A glutamate on one helix of the target, a PqqD family protein from Hyphomicrobiales, sat at the centre of the site, with more acidic residues on either side and a strand nearby. The binder was an antibody Fv. All structures and binding effects described here came from a prediction model, and none from a laboratory experiment.

Target sequence: MDAVYRLGDEVSFEPVGEGAVILLLGSGQLYTCNESSLCFLRNLDGVRNVEDVAQRMAAEFEVEPATLAEDLPELIAELISEGIIVHAA

Starting Fv: VH: QVQLVQSGAEVKKPGSSVKVSCKASGDRVEVHNYSWVRQAPGQGLEWMGGISLTSGRKNYAPKFQDTVTITADKSTNTVYMEMRSLRSEDTAVYYCASDGLFIRPLQDNDPWGQGTLVTVSS VL: QSALTQPASVSGSPGQSITISCTGTSSEIGDNNEVSWYQQHPGKAPKLMIFDVSNRASGVSNRFSGSKSGNTASLTISGLQVEDEADYYCSSSDRNQRIEVFGGGTKLTVL

In silico complex, binder last:
Amino acid sequence: MDAVYRLGDEVSFEPVGEGAVILLLGSGQLYTCNESSLCFLRNLDGVRNVEDVAQRMAAEFEVEPATLAEDLPELIAELISEGIIVHAA
Amino acid sequence: QVQLVQSGAEVKKPGSSVKVSCKASGDRVEVHNYSWVRQAPGQGLEWMGGISLTSGRKNYAPKFQDTVTITADKSTNTVYMEMRSLRSEDTAVYYCASDGLFIRPLQDNDPWGQGTLVTVSS
Amino acid sequence: QSALTQPASVSGSPGQSITISCTGTSSEIGDNNEVSWYQQHPGKAPKLMIFDVSNRASGVSNRFSGSKSGNTASLTISGLQVEDEADYYCSSSDRNQRIEVFGGGTKLTVL
């Protein structure tokens, strides 16, 4: 919850429908993501820690607080594993 | 790509238990979520429960909460479903499947295992 | 009720279009976009066709499309072909309760 993340270098995303398309420019790899993932990515600025991002998500996105707390570690693991986000210093 | 390979068919007596395995191999299998779904002969698909390999968290359909235990071994990327107190109506094909991820590569699919037939008869 | 409602069967002729409906509650379908469709041929595992209401899974023909209106999701198959004859299931994932529910299934017959 204290960790700070940022979008990886050369990563972009574009909202499409309820979610987004994510592009890694270096590899050309494309992903789709759901509504909660888009909300997380929109609130990621490289300065907010995970707890701050979660508070902003709860205010913006219609998600139960308990579900959000359970989902974020798994979402972060997926995003890290694909190189979409990285640890910030 | 992810592949799911399940253990072989089993024949069981009423009142006994069964443990079916599902070994995941492929890219990033350690961050996937996995579900167990059963299908009795001539019947539809029935979700039993799931497990996150990342967090170890489990959820069960209420119908199965008292008789099913889902576990995982992260060192082998293997998911297990154990069902206790088997009845003849538990005769079904049991599938493991990767749950929908939060993100999906455009070329990826959510794979299903080949299915494991469990026959419960006296 | 605990299952999404689908018609038991639907039929069509080659070249025609058919639609399979999937009805649930507002929490299952109306306010939830985690709705998927699976195709199952006899003796085989289900195959994901559509996810998130309308997105085709990798390798799925553009003859398959998904949509929803209110509490009903729909799978439409255009240009019907004999190999489309199969059972079709919808599903809904509820991340708040961390459960998944399937529809009862629809047998598609191609005449």

Heavy- and light-chain residues carry the prefixes H: and L:, and target residues carry none. Numbering is sequential along each chain rather than by an antibody scheme. In the starting design, CDR-H3 ran from the central glutamate, E78, to the strand at L30 to T32. CDR-H1 lay near S81 and E82, while CDR-H2 and CDR-L3 faced E70, D71 and E74. Each mutant was built from, and compared with, the best design so far.

The swap L:N55->Y in CDR-L2 left predicted affinity about the same. The asparagine had no steady contact, whereas the tyrosine rested against T32, and L:R95 also settled against N34. This extra contact brought no evident benefit, and the swap was not kept.

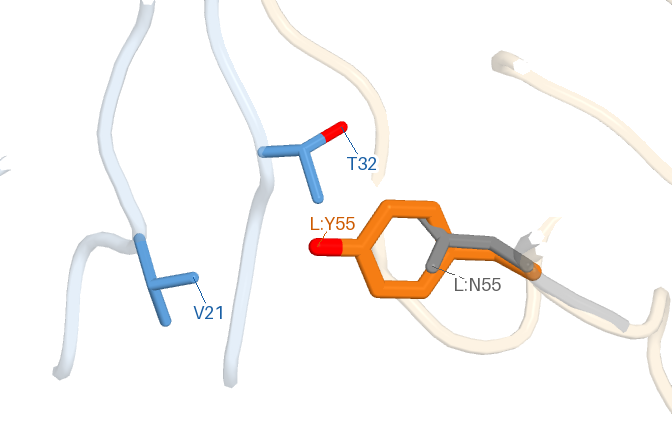
L:N55->Y near V21 and T32, with the old binder overlaid on the new pose, the old side chain in gray, the new one in orange and target residues in blue. These views use one predicted model apiece and draw its polar contacts as dashes; a bond that most other predictions lack is treated as absent in the text.

L:F51->Y, in the framework, was predicted to be tolerated, with no gain. The phenylalanine had only grazed T32, and the tyrosine made no lasting contact, so its hydroxyl apparently had nothing to engage. The starting design stayed in place.

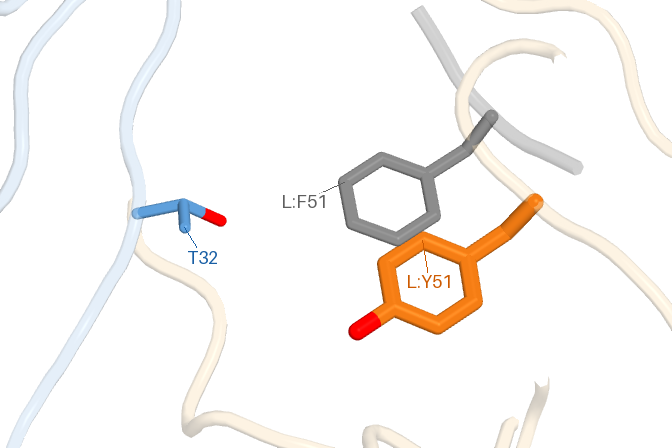
L:F51->Y beside T32.

The mutant combining H:R57->Y and L:R95->S was predicted to bind more weakly and was dropped. In CDR-H2, H:R57 had hydrogen-bonded to the backbone of E70, but the tyrosine merely brushed E70 and E74. The serine lost the faint touch of L:R95 on N34, although L:N96 gained contact with D71. Removing positive charge near an acidic surface may have been the cost, but neither swap was tested alone.

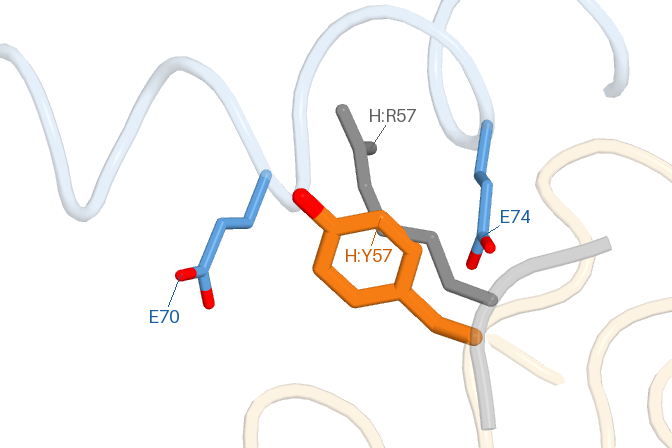
H:R57->Y with E70 and E74.

Together, H:R28->S and H:F102->L were predicted to diminish binding, and neither was kept. Serine gave up the salt bridge from H:R28 to E82 and its hydrogen bond to the S81 backbone. At H:102 in CDR-H3, leucine still lay against E74, L75 and E78, but lost the contact with D71 and the backbone hydrogen bond to E78. L:R98 also lost its salt bridge to D71. Either swap could have been responsible.

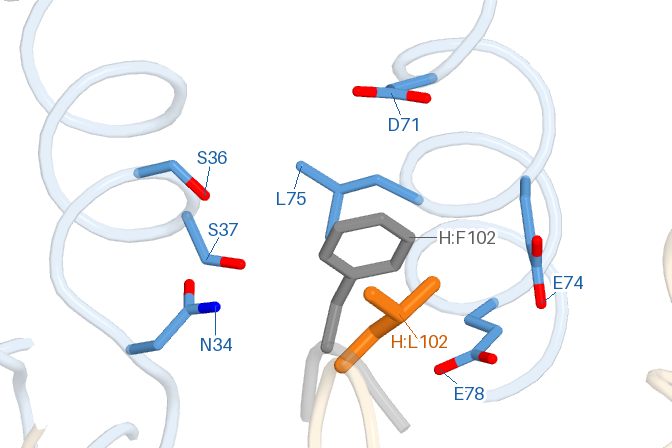
H:F102->L among N34, S36, S37, D71, E74, L75 and E78.

With L:N96->Y in CDR-L3, predicted affinity was lower. The asparagine had no steady partner, and the tyrosine only skimmed F61 and D71. These contacts did not explain the decline, and the swap was discarded.

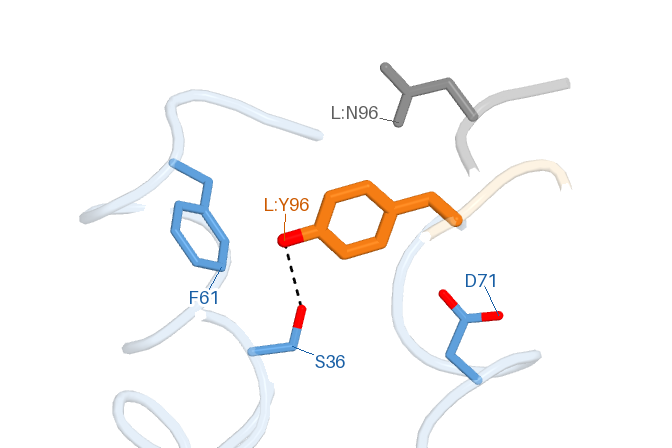
L:N96->Y near S36, F61 and D71, with the old binder overlaid on the new pose.

H:S52->N in CDR-H2 was predicted to boost binding, and this mutant became the best design so far. The serine had hydrogen-bonded to E74, whereas the asparagine simply leaned on it. CDR-H1 contacts shifted too: H:H32 met A77 and E78 and hydrogen-bonded to S81, while H:V31 left A77 and S81 and H:R28 stopped packing against S81. The gain may have come from this reseating on the helix.

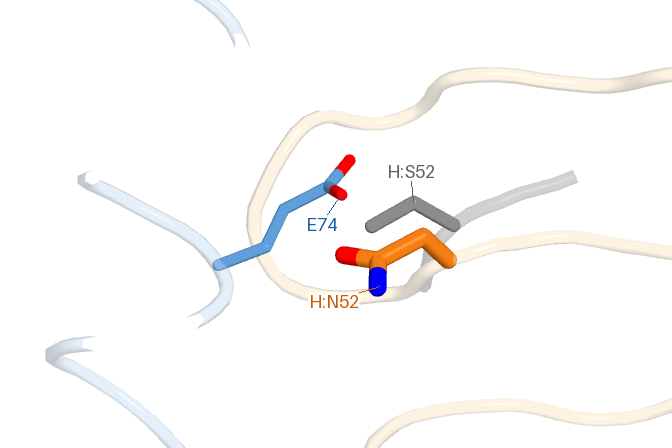
H:S52->N beside E74.

Predicted affinity was essentially unchanged by H:T54->V. Threonine had rested on E74 and A77, and the similarly shaped valine kept both and added P73, while H:N33 lost a hydrogen bond to E78. The threonine hydroxyl seemed dispensable, but the swap offered no advantage and was not adopted.

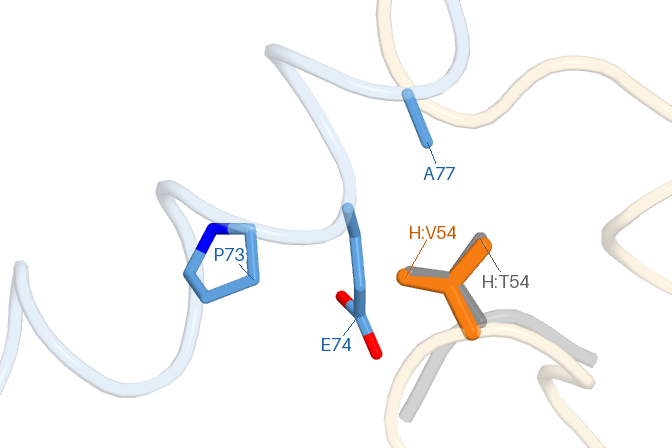
H:T54->V against P73, E74 and A77.

H:F102->M was predicted to be damaging. The phenyl ring had nestled among D71, E74, L75 and E78, with the residue's backbone hydrogen-bonded to the N34 backbone and to E78. Methionine retained only L75. H:L101 also lost its backbone bond to E78, H:I103 left C33, and H:H32 left A77. A flexible chain probably could not seat the loop as a flat, rigid ring did, so phenylalanine stayed.

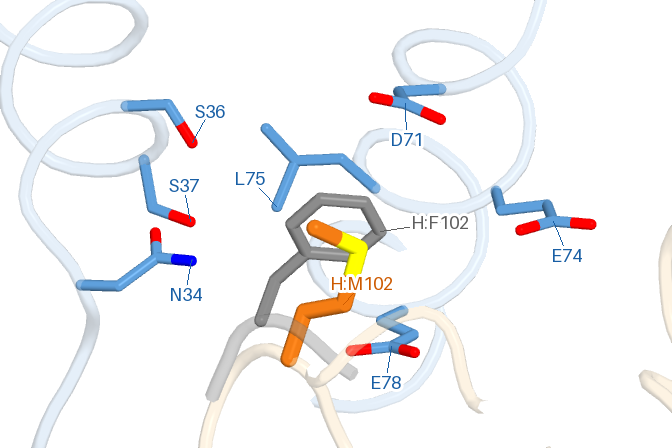
H:F102->M among N34, S36, S37, D71, E74, L75 and E78.

The pair H:R57->H and H:L106->R was expected to hurt binding and was set aside. H:R57 now formed salt bridges with E70 and D71, and the shorter, mostly neutral histidine hardly reached E70 and E74. Arginine at H:106 preserved the backbone pairing with L30 and the packing on L30 and T32, and added Y31. In CDR-H1, H:H32 lost its hold on the helix as H:R28 and H:V31 regained contact. The lost salt bridges were a plausible cause, though not an isolated one.

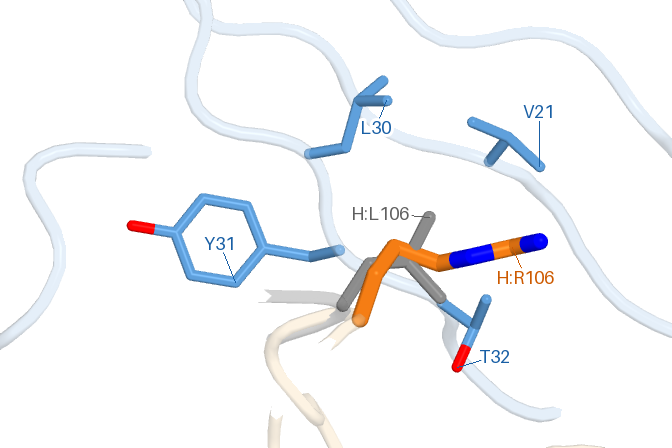
H:L106->R with V21, L30, Y31 and T32.

The mutant carrying H:R28->N and H:R104->K was predicted to bind more tightly and became the best design so far. Asparagine traded the salt bridge with E82 for hydrogen bonds to E82 and the S81 backbone, and lay against S81. Lysine kept the backbone pairing that H:R104 had made with T32. H:V31 returned to A77 and H:R57 packed against E70, while H:H32 let go of the helix. A compact amide may have suited S81 and E82, but the credit could not be divided between the swaps.

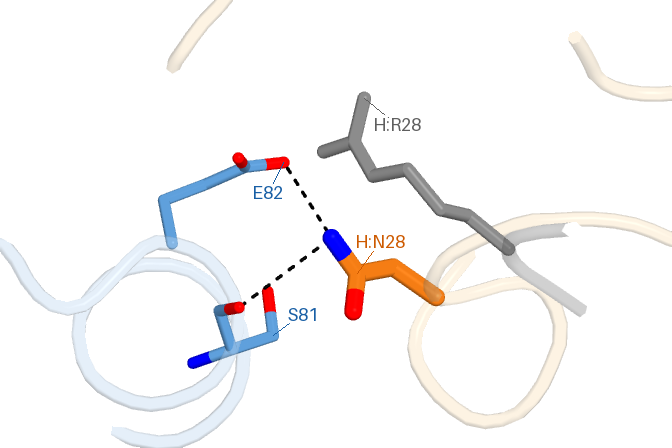
H:R28->N with S81 and E82, the old binder overlaid on the new pose.

H:F102->Y with L:D52->S was predicted to be neutral overall, and the pair was not carried forward. Tyrosine kept the packing and backbone bonds of phenylalanine and added a hydrogen bond to E74. In CDR-L2, serine lost the marginal contact of L:D52 with T32. The result was consistent with either aromatic ring fitting at H:102.

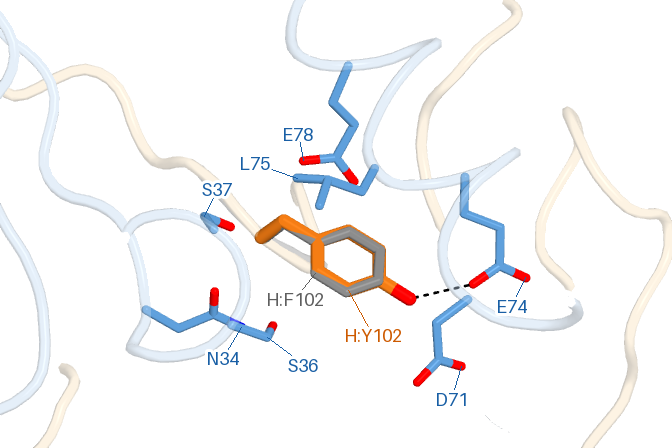
H:F102->Y among N34, S36, S37, D71, E74, L75 and E78.

Predicted affinity was lower after H:P105->L, so proline was retained. Proline had rested on Y31, and leucine touched both Y31 and Q29, so lost contact was not the explanation. Proline restricts the backbone, and it may have held the neighbouring H:K104 and H:L106 in position to pair with the target strand.

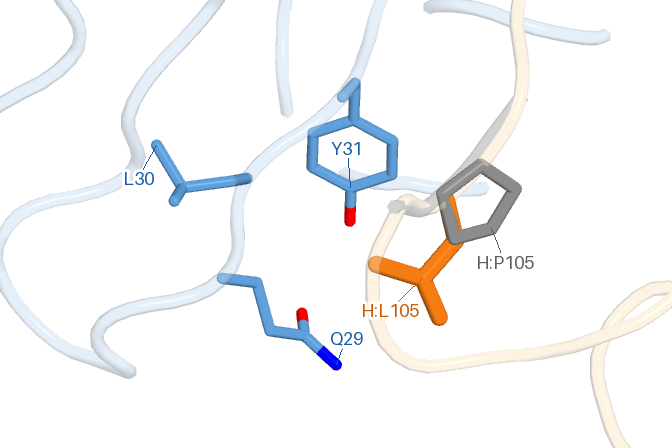
H:P105->L by Q29, L30 and Y31.

L:R98->F in CDR-L3 was predicted to diminish binding and was rejected. The arginine had formed salt bridges with D71 and E74, whereas phenylalanine found no steady contact. L:D31 also came close to the like-charged E18. An uncharged ring was probably a poor substitute for a cation facing these carboxylates.

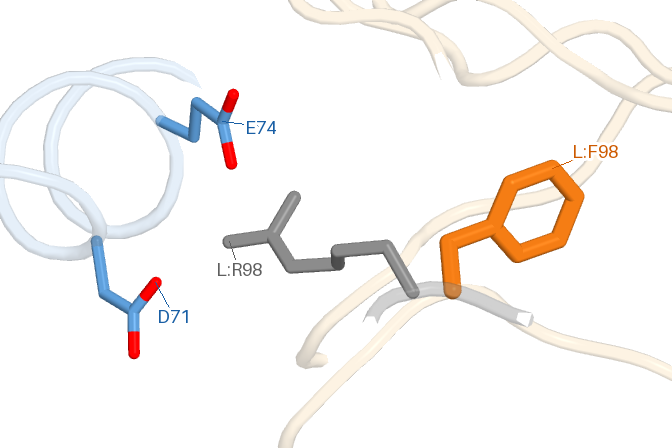
L:R98->F with D71 and E74.

H:G100->Y in CDR-H3 was predicted to be advantageous, making this mutant the best design so far. Glycine had scarcely touched E78. The tyrosine lay against E78 and E82 and hydrogen-bonded to S81 and E82, although H:I103 lost contact with L79. The ring likely filled open space over the glutamate side chains while bringing a hydroxyl to polar partners.

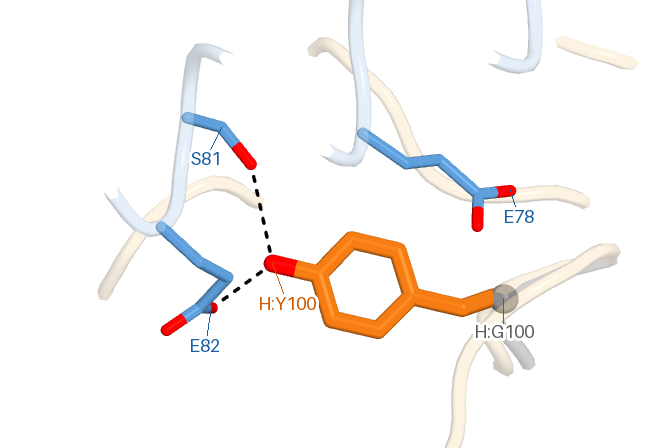
H:G100->Y against E78, S81 and E82.

The H:F102->A mutant was predicted to bind more weakly and was not kept. Alanine retained the backbone hydrogen bond to E78 but lost the pairing with N34 and all the packing on D71, E74, L75 and E78. H:I103 also came away from E82. As with methionine, removing the ring appeared to loosen the adjoining loop.

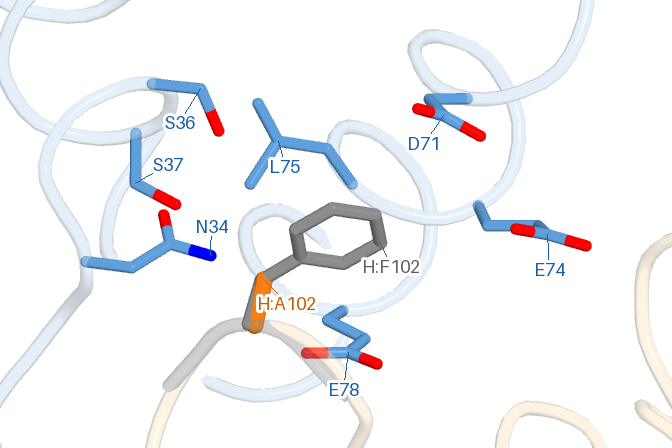
H:F102->A among N34, S36, S37, D71, E74, L75 and E78.

Combining H:S55->A with H:I103->V was expected to hurt, and both swaps were dropped. Alanine still touched E74 but lacked the serine's hydrogen bond to it, and H:T54 gained contact with E74. Valine kept the backbone bond to E78 but lay against Y31 and L79 instead of E78 and E82. The missing hydroxyl, the shorter hydrophobic side chain, or both could have accounted for the loss.

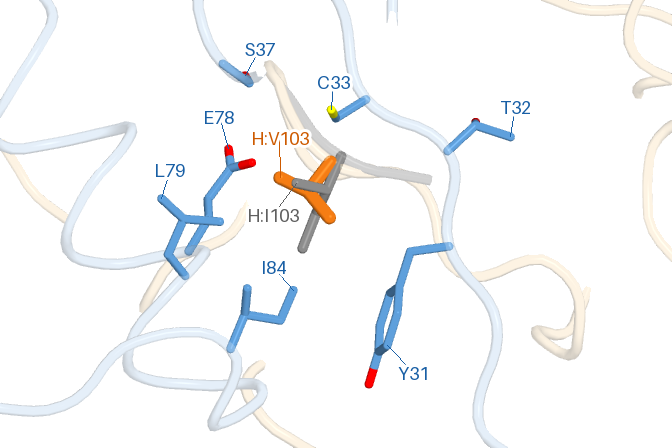
H:I103->V among Y31, T32, C33, S37, E78, L79 and I84.

The best design overall carried H:R28->N, H:S52->N, H:G100->Y and H:R104->K. It was predicted to bind far more tightly than the starting design, with a confidently modelled interface.

Final Fv: VH: QVQLVQSGAEVKKPGSSVKVSCKASGDNVEVHNYSWVRQAPGQGLEWMGGINLTSGRKNYAPKFQDTVTITADKSTNTVYMEMRSLRSEDTAVYYCASDYLFIKPLQDNDPWGQGTLVTVSS VL: QSALTQPASVSGSPGQSITISCTGTSSEIGDNNEVSWYQQHPGKAPKLMIFDVSNRASGVSNRFSGSKSGNTASLTISGLQVEDEADYYCSSSDRNQRIEVFGGGTKLTVL

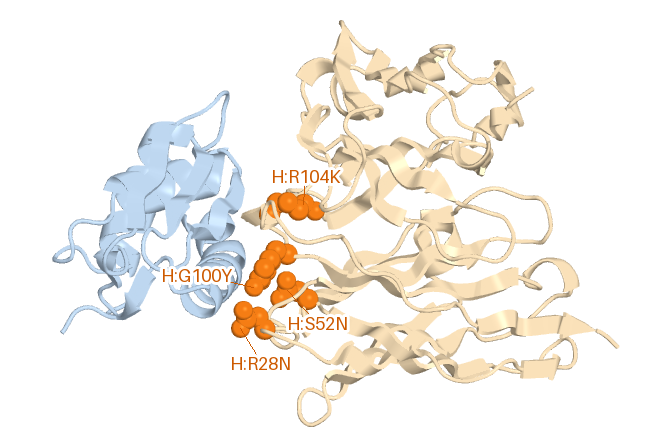
The final complex, with the target in pale blue, the binder in pale orange and side chains that differ from the start as orange spheres.

For this target, the predictions favored a CDR-H3 that spanned helix and strand. Its backbone hydrogen-bonded to E78 through H:L101, H:F102 and H:I103, and paired with N34, T32 and L30. The preferred side chains were an aromatic ring at H:102 against L75 and its acidic neighbours, tyrosine at H:100 for E78, S81 and E82, and proline at H:105 over Y31.

Around that core, the predictions favored positive charge facing E70, D71 and E74, most clearly arginine at L:98, and asparagine over serine at H:52. Support for H:N28, H:S55, H:R57, H:I103 and H:K104 came only from paired swaps and was less certain. They argued against a small or flexible side chain at H:102, against replacing H:P105 with leucine, and against giving up salt bridges to the acidic helix near D71. Tyrosines at the light chain's fringe of the interface brought no predicted gain, and the one at L:96 was predicted to be damaging.